User: What surface does this 93-residue minibinder cover on its target, a thiopeptide-type bacteriocin biosynthesis domain-containing protein from Actinomycetes?

Target: MDWWYVRAYPGHPDLMDPATRVLVPWLAGLAAEESAPKWFFTRYWDMTGHHLRLRIQCSEEGADRIHGRLPELVALMDSLGRPVVTERLVPGSVPQGLPAGRRVRCCLYAPELAKYGGIRGVSRAEELFTASSSWYSEDDLAALDPLRERAALAVTYMDSLVRAALPAEHRQEFWAAHRRQWGRQLRTAVPGRDELRALLTRRAADVNTGTTVPERLRRGVEEHVDHVVLTLNRAAADGNPVDRQVLLLHYLHMDLNRWGFVPAEESLLGIVAAARRHSN

Starting binder: MLVEEAIELLREIRESDKWEKKYAEIIDEIIEHLKEVDIEDSEDLYEMLREAKEFLKKAKNKREKEIIVRTLVYQVSGGGGELYERLREIMER

Predicted starting complex, target first:
């Protein structure tokens, strides 16, 4: 099995959500046509700019067929229109780079073996990334307002996931590790202590004063939490050398990445989710 | 792709300009980090550094060169964790 992998650069960070809305269903459709066992997307940023990394597991012949569909990808990219500025959970947190244009690059996939615990660990992660990408598209998470709706869903997901994945006595340590992992990004974006406290208070209130997460989205959370827990259990059964809490940290990060939260925003969301720890 | 080839690219980047002290220290810290870790890695790391070097050749001024180094800090560290902490600390001196 081989991989078809491209980087699609919309040309502006505010075009990333619109790009996911058209490109991710297109990617899922191609994967279905090829009966691909795995496909997924991630968001990232490099010297060329913000981009979507689009991946389908396929044969060499399948990759050639998919590559023949690149004009469709280009047409979808051309359809994006002008960027519309949206308010971020953490203002000023989106990475800034050199000006870059819209483009597509063909790439070779190099999986993160150390991060996920070797060939078997990467294979498990890729299964989860496929489920996560399907969830994002099928529930149209890109259409959720990032400031309230998507953030509320994220906090609900993070809280539910950690409760399901870790025994109560390990949860405080996990949240501490999560803060150590991403908290510098948040403090860099909001360097004043009083300003940071005010932002956290406001964003927690925004998440908590909205309506409850809609039932269909709560079911999506429950289903995906089950996927992650199953994946963690399978990794343990495989003898994966990476600790459960570290795998959970990486799996969670990749879900919030797909949802469009940058690391500073993930840190903020983690702090909010940790504070929702019930006194049970 | 060998860690030693990545280190050599970083040395070339280090020598390609008269870096302000903190940016020189950042590049040196990335080199020392790569010497210490067991990286199973990373065609992505090598491609990342090659791209950085090519952008530096085309950079119009010092500000653009500094943006390239900041981008590299983010890319090499993944934007978080212990390496990111150390590099940000140097950058913010």
């Amino acid at each position: 099995m081989d991989w078809w992998y491209v980087r699609a650069y919309p040309g502006h960070p505010d075009l990333m959500d619109p790009a996911t809305r058209v490109l991710v269903p297109w990617l899922a459709g191609l994967a279905a046509e090829e009966s691909a066992p795995k496909w997924f997307f991630t968001r990232y940023w490099d010297m060329t700019g913000h981009h979507l990394r689009l991946r389908i597991q396929c044969s060499e012949e399948g990759a050639d067929r998919i590559h023949g569909r690149l004009p469709e990808l280009v047409a979808l990219m051309d359809s994006l229109g002008r960027p519309v500025v949206t308010e971020r959970l953490v203002p000023g947190s989106v990475p800034q780079g050199l000006p870059a244009g819209r483009r597509v690059r063909c790439c070779l996939y190099a999986p993160e073996l150390a991060k996920y615990g070797g060939i078997r660990g990467v294979s498990r992660a890729e299964e989860l990334f496929t489920a996560s990408s399907s969830w994002y598209s099928e529930d149209d998470l890109a259409a959720l307002d990032p400031l309230r709706e998507r953030a509320a869903l994220a906090v609900t997901y993070m809280d539910s996931l950690v409760r399901a994945a870790l025994p109560a006595e390990h949860r405080q340590e996990f949240w501490a590790a999560h803060r150590r992992q991403w908290g510098r990004q948040l403090r860099t974006a909001v360097p004043g202590r009083d300003e940071l406290r005010a932002l956290l208070t406001r964003r927690a209130a925004d998440v908590n004063t909205g309506t409850t997460v809609p039932e269909r989205l709560r079911r999506g959370v429950e289903e995906h939490v089950d996927h992650v827990v199953l994946t963690l259990n399978r990794a343990a059964a495989d003898g994966n050398p990476v600790d459960r809490q570290v795998l959970l940290l990486h799996y969670l990060h990749m879900d919030l990445n797909r949802w469009g939260f940058v690391p500073a925003e993930e840190s903020l969301l983690g702090i909010v989710a940790a504070a929702r720890r019930h006194s049970n | 792709m060998l860690v030693e080839e990545a280190i050599e690219l970083l040395r070339e980047i280090r020598e390609s300009d008269k870096w302000e002290k903190k940016y020189a220290e950042i590049i040196d810290e990335i080199i020392e980090h790569l010497k210490e870790v067991d990286i199973e890695d990373s065609e992505d790391l090598y491609e990342m550094l090659r791209e950085a070097k090519e952008f530096l050749k085309k950079a119009k001024n010092k500000r653009e060169k500094e943006i390239i180094v900041r981008t590299l800090v983010y890319q090499v560290s993944g934007g978080g964790g212990e390496l990111y902490e150390r590099l940000r600390e140097i950058m913010e001196r």

Advisor: Binder helices 3 and 4 cover a largely hydrophobic patch around target W45, M47 and L98, bordered by the charged R7, D46 and R105. Binder helix 5 and the preceding loop lie against a target helix bearing Q181, R184 and Q185. All structures and binding outcomes here are computed, with no confirmation by measurement.

User: Binder E64, in helix 4, rests against target L98. What is the predicted net effect of E64->L?

Advisor: A net loss in predicted binding, so the starting binder remains the working design. L64 still meets target L98. Elsewhere, binder D44 gains a salt bridge to target R53 and binder M48 reaches target M47, while binder Q75 leaves target D46. Leucine looks a natural partner for leucine, but this position may be exposed enough to prefer a charged tip.

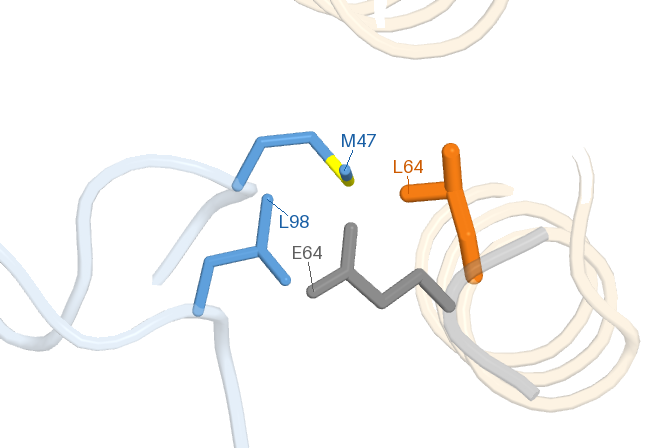
E64->L near target M47 and L98, with the old side chain gray, the new one orange and target residues blue. Throughout, dashed lines are the polar contacts of just the one model drawn; the description keeps to bonds found in a majority of the models.

User: Binder F55, in helix 3, contacts target M47 and L98. Is the F55->W candidate expected to bind more strongly?

Advisor: No, it is predicted to be about equivalent, and F55 stays. Tryptophan keeps both contacts and adds target T48. There seems to be room for a larger ring, but little reward for it.

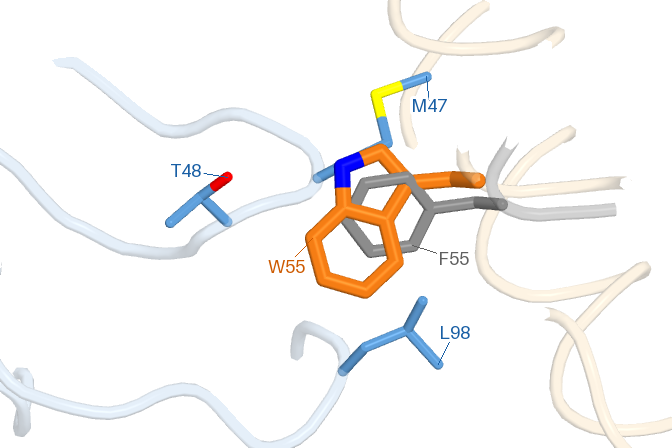
F55->W beside target M47, T48 and L98.

User: Binder E51, in helix 3, touches target M47, hydrogen-bonds to T48 and pairs with R105, though it sits near the like-charged D46. Binder I67 contacts target G97 and L98, binder G81 shares a backbone hydrogen bond with target Q181, and binder R88 lies against target R184. Is E51->Y + I67->L + G81->H + R88->Q predicted to strengthen or weaken binding?

Advisor: To weaken it greatly, so the candidate is dropped. No reliable bound arrangement emerges. Losing the salt bridge or replacing a flexible loop glycine could contribute, but the changes cannot be judged separately.

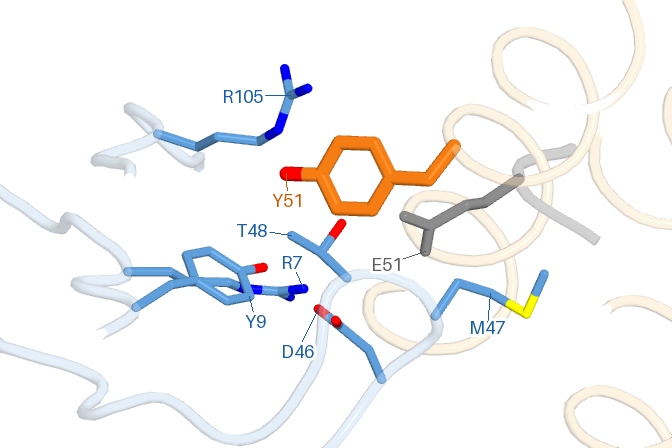
E51->Y among target residues including D46, M47, T48 and R105.

User: Binder Y74, in helix 4, touches target W45, P95 and P263. Binder E85, in helix 5, forms salt bridges with target R184 and R187. How does predicted affinity respond to Y74->L + E85->D?

Advisor: Predicted affinity rises, and this becomes the working design. L74 keeps target W45 and P95, while D85 touches target R184 without either salt bridge. Those lost contacts do not explain a gain. Leucine may fit the nonpolar ring surfaces more comfortably, but either change could be responsible.

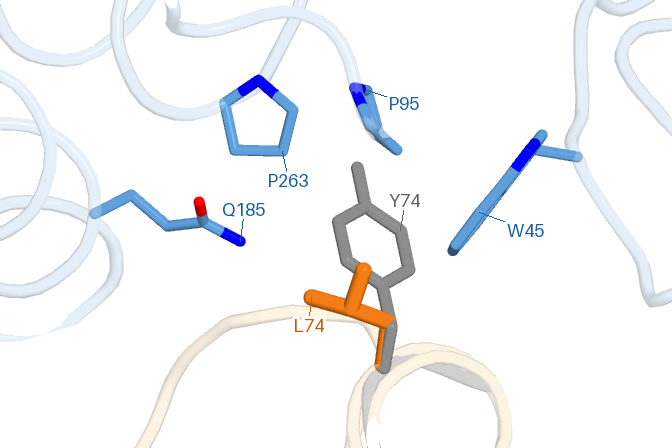
Y74->L with target W45, P95, Q185 and P263.

User: Binder D44, in helix 3, now only grazes target R7 and A110. Does D44->N reduce predicted affinity?

Advisor: Yes, predicted affinity drops sharply, and D44 is retained. The binder can no longer be placed with confidence. Asparagine is similar in size but neutral, and D44 pairs with target R7 in the starting complex, so the charge probably matters more than the light contact suggests.

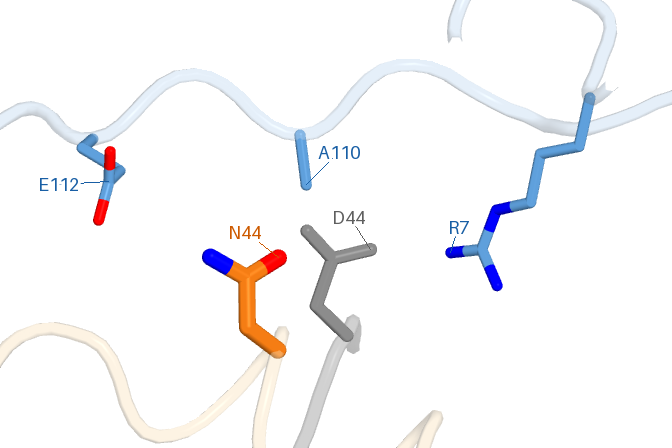
D44->N near target R7, A110 and E112.

User: The backbone of binder loop residue G79 hydrogen-bonds to target Q185. What net effect is expected from G79->A?

Advisor: Essentially none on predicted binding, so G79 stays. Alanine preserves the bond and touches target W45, while binder Y84 gains a hydrogen bond to target Q185. A methyl group apparently fits without adding much.

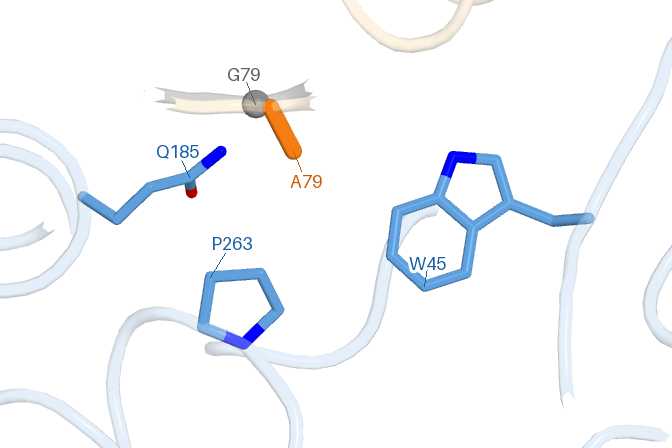
G79->A beside target W45, Q185 and P263.

User: Binder T71, in helix 4, sits against target D46 and M47. Is T71->Y modelled as a stronger binder than the working design?

Advisor: No, it is modelled as far weaker and is set aside. Tyrosine adds contact with target W45, binder Q75 bonds to that residue's backbone, and binder D44 pairs with target R7. However, binder E64 and I67 lose target L98, and binder I68 loses target M47. The bulky ring likely props helix 4 away from the hydrophobic patch.

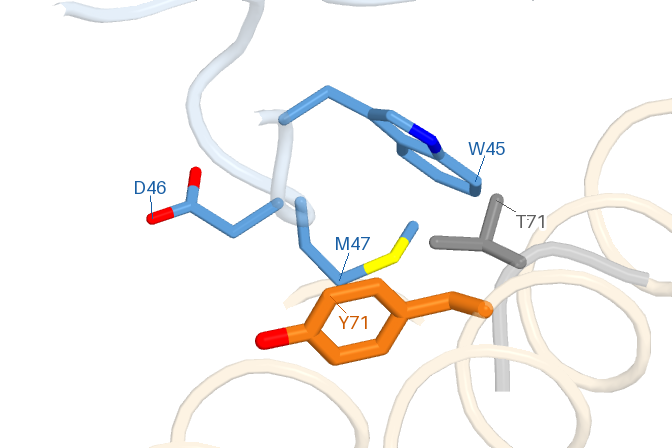
T71->Y with target W45, D46 and M47.

User: Binder E51 pairs with target R105, and binder I67 contacts target G97 and L98. Binder loop residue G80 brushes target Q181 and W182, and binder R88 meets target R184. Would E51->Y + I67->V + G80->N + R88->Y strengthen or weaken binding?

Advisor: It is predicted to weaken it severely, leaving no dependable model of the complex, and the working design stands. Both candidates carrying Y51 fare badly, which suggests a role for the glutamate, although both also alter binder I67, R88 and a loop glycine.

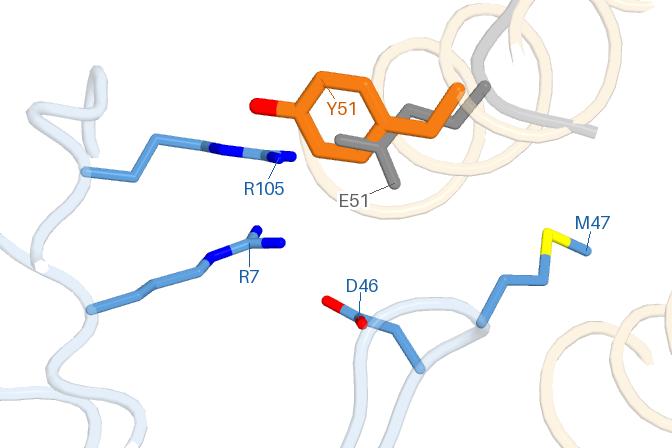
E51->Y near target R7, D46, M47 and R105.

User: Binder F55 lies against target M47 and L98, while binder L72, in helix 4, hardly reaches that methionine. Describe the predicted effect of F55->L + L72->M.

Advisor: Predicted affinity falls, so this candidate is not adopted. L55 keeps both partners, binder M72, M48 and A52 settle against target M47, and binder D44 pairs with target R7. These added contacts leave the loss unexplained.

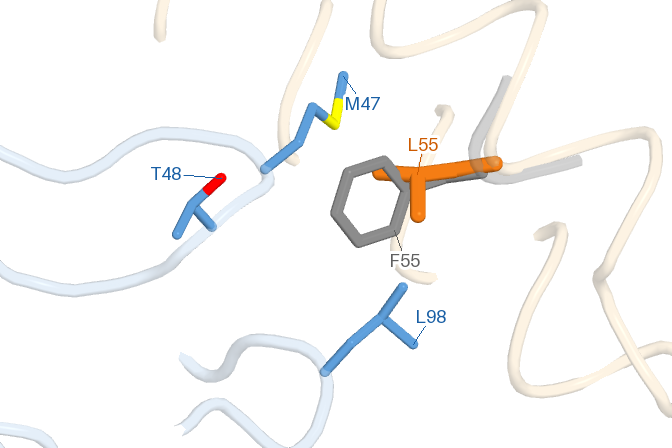
F55->L beside target M47, T48 and L98.

User: Binder V37, in a loop, has no stable target contact. Binder Q75 touches target D46, binder D85 touches target R184, and binder E92 pairs with that arginine and hydrogen-bonds to target T188. Does V37->Y + Q75->M + D85->E + E92->R reduce predicted affinity?

Advisor: Yes, the predicted reduction is large, and none of these is kept. There is no trustworthy bound structure to inspect. Reversing a charge beside target R184 plausibly turns attraction into repulsion, though the other changes may share the blame.

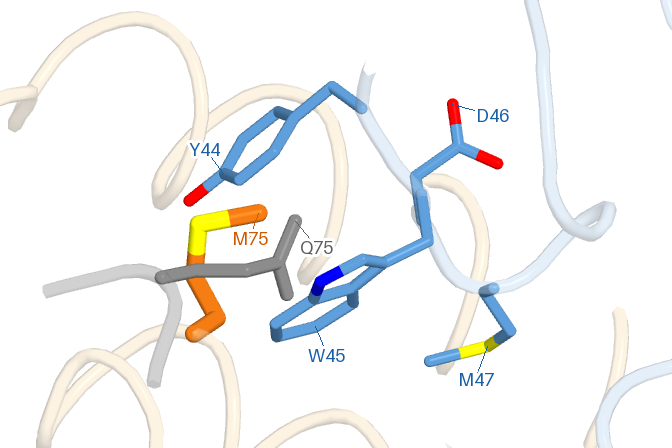
Q75->M with target Y44, W45, D46 and M47.

User: Binder E64 still rests on target L98. What is the computed net effect of E64->H?

Advisor: A large net loss in computed binding, with no convincing placement of the binder, so E64 stays. Leucine and histidine both remove the negative charge and both do worse. Glutamate may help through solvation or longer-range attraction, which its contact with a leucine would not reveal.

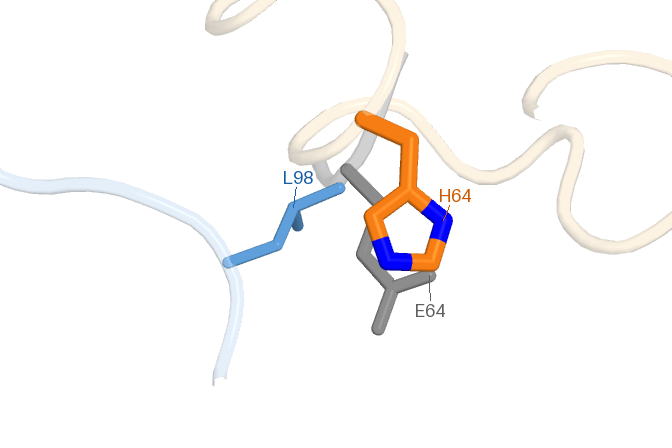
E64->H laid onto the earlier design's pose, beside target L98.

User: Binder A52, in helix 3, just brushes target M47, and binder I67, in helix 4, covers target G97 and L98. Is A52->W + I67->L a stronger binder?

Advisor: No, it is predicted to be much weaker and is discarded. Despite its size, W52 scarcely contacts target M47. L67 loses target L98 and only skims Q96 and G97, while binder E92 loses its bond to target T188. Isoleucine's branching may suit this loop better, or tryptophan may crowd the binder's own helices.

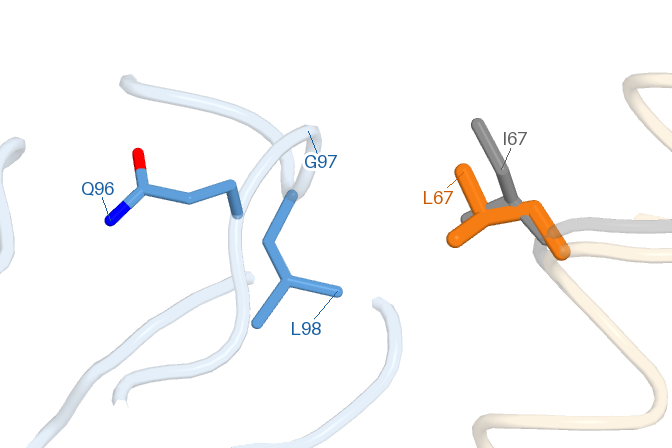
I67->L near target Q96, G97 and L98.

User: Binder F55 contacts target M47 and L98, binder L72 grazes target M47, and binder D85 and R88 both touch target R184. Is F55->L + L72->M + D85->N + R88->I predicted to strengthen or weaken binding?

Advisor: It is predicted to strengthen it, and all four enter the working design. L55 keeps its partners, and binder M48, A52 and M72 close around target M47. N85 hydrogen-bonds to the backbone of target R180, and I88 lies against target R184.

Since F55->L + L72->M alone does worse, the changes at 85 and 88 together make the difference in this setting. Isoleucine may cover the arginine's nonpolar stem without repelling its charge, but its share cannot be separated from the asparagine's.

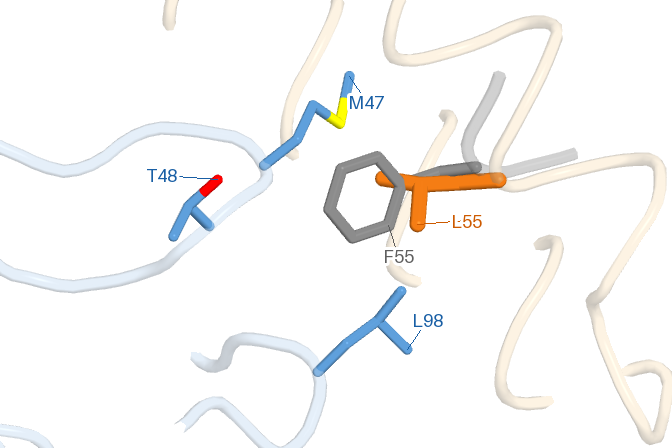
F55->L with target M47, T48 and L98.

User: Binder E43, in helix 3, skims target L108, and binder L55 contacts target M47 and L98. Binder L74 meets target W45 and P95, and binder Y84, in helix 5, lies on target R184 and Q185. What happens to predicted affinity with E43->D + L55->V + L74->Y + Y84->N?

Advisor: Predicted affinity holds roughly steady, and the working design is unchanged. D43 grazes target A110, V55 keeps only target L98, Y74 keeps only target W45, and N84 hydrogen-bonds to target Q185. Binder M48 and M72 lose target M47. Gains and losses may cancel, so no single change is shown to be neutral.

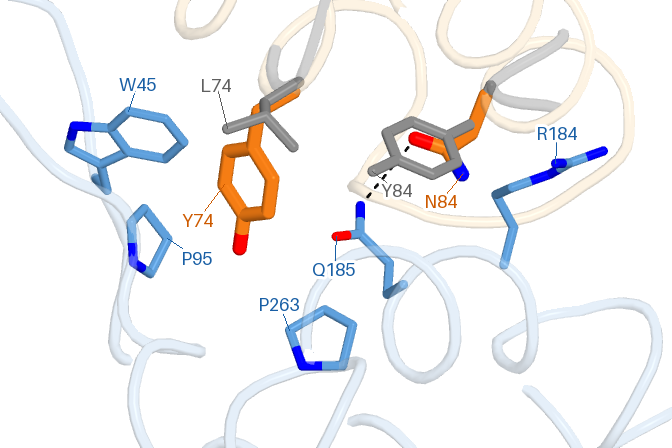
L74->Y + Y84->N among target W45, P95, R184, Q185 and P263.

User: Binder S42, at the start of helix 3, makes no lasting target contact. Does S42->P reduce predicted affinity?

Advisor: No, it raises predicted affinity and is carried forward. Proline has no lasting target contact either, but nearby binder E40 gains a hydrogen bond to the backbone of target K115 and gives up packing against L113. Proline often suits a helix's first turn and may steady the adjoining loop.

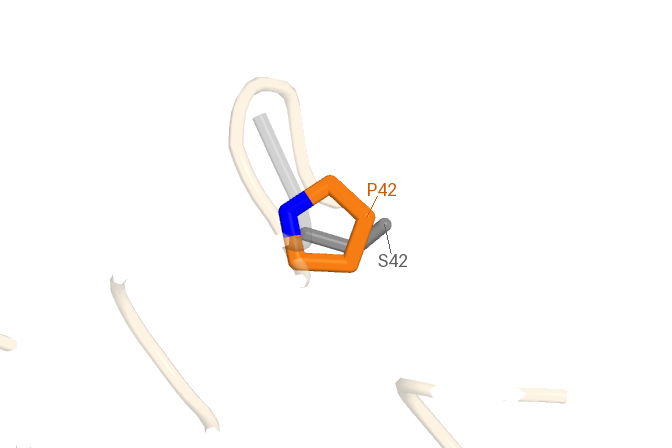
S42->P, with no target residue close enough to be drawn.

User: Which design is best overall?

Advisor: The one carrying S42->P + F55->L + L72->M + Y74->L + E85->N + R88->I relative to the start. It is predicted to bind far better than the starting binder, with a confidently modelled interface.

Its sequence: MLVEEAIELLREIRESDKWEKKYAEIIDEIIEHLKEVDIEDPEDLYEMLREAKELLKKAKNKREKEIIVRTMVLQVSGGGGELYNRLIEIMER

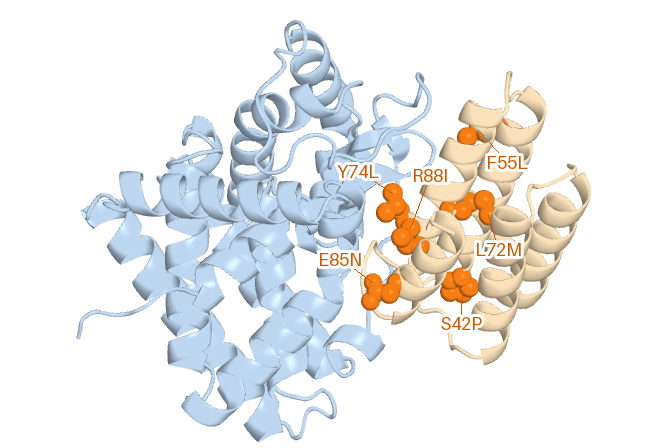
The whole final complex, with the target pale blue, the binder pale orange and side chains that differ from the start as orange spheres.

User: What does this target want from a binder?

Advisor: The predictions favor moderately sized nonpolar side chains around target M47 and L98, supplied by binder M48, L55, I67, I68 and M72, with a compact T71 alongside. Binder position 55 also tolerates aromatics, and binder L74 covers target W45 and P95. At the edges, they favor acids at binder 44 and 64, and proline at 42, near where binder E40 bonds to the target backbone.

Along the target helix bearing R184, they favor neutral, polar N85 together with nonpolar I88 on the binder, while small residues in the preceding loop supply backbone hydrogen bonds. Keeping binder E51 and E92 looks prudent, though that evidence comes from combined changes. The things to avoid are a bulky ring at binder 71, loss of charge at 44 or 64 and, less certainly, tryptophan at 52 or replacement of I67.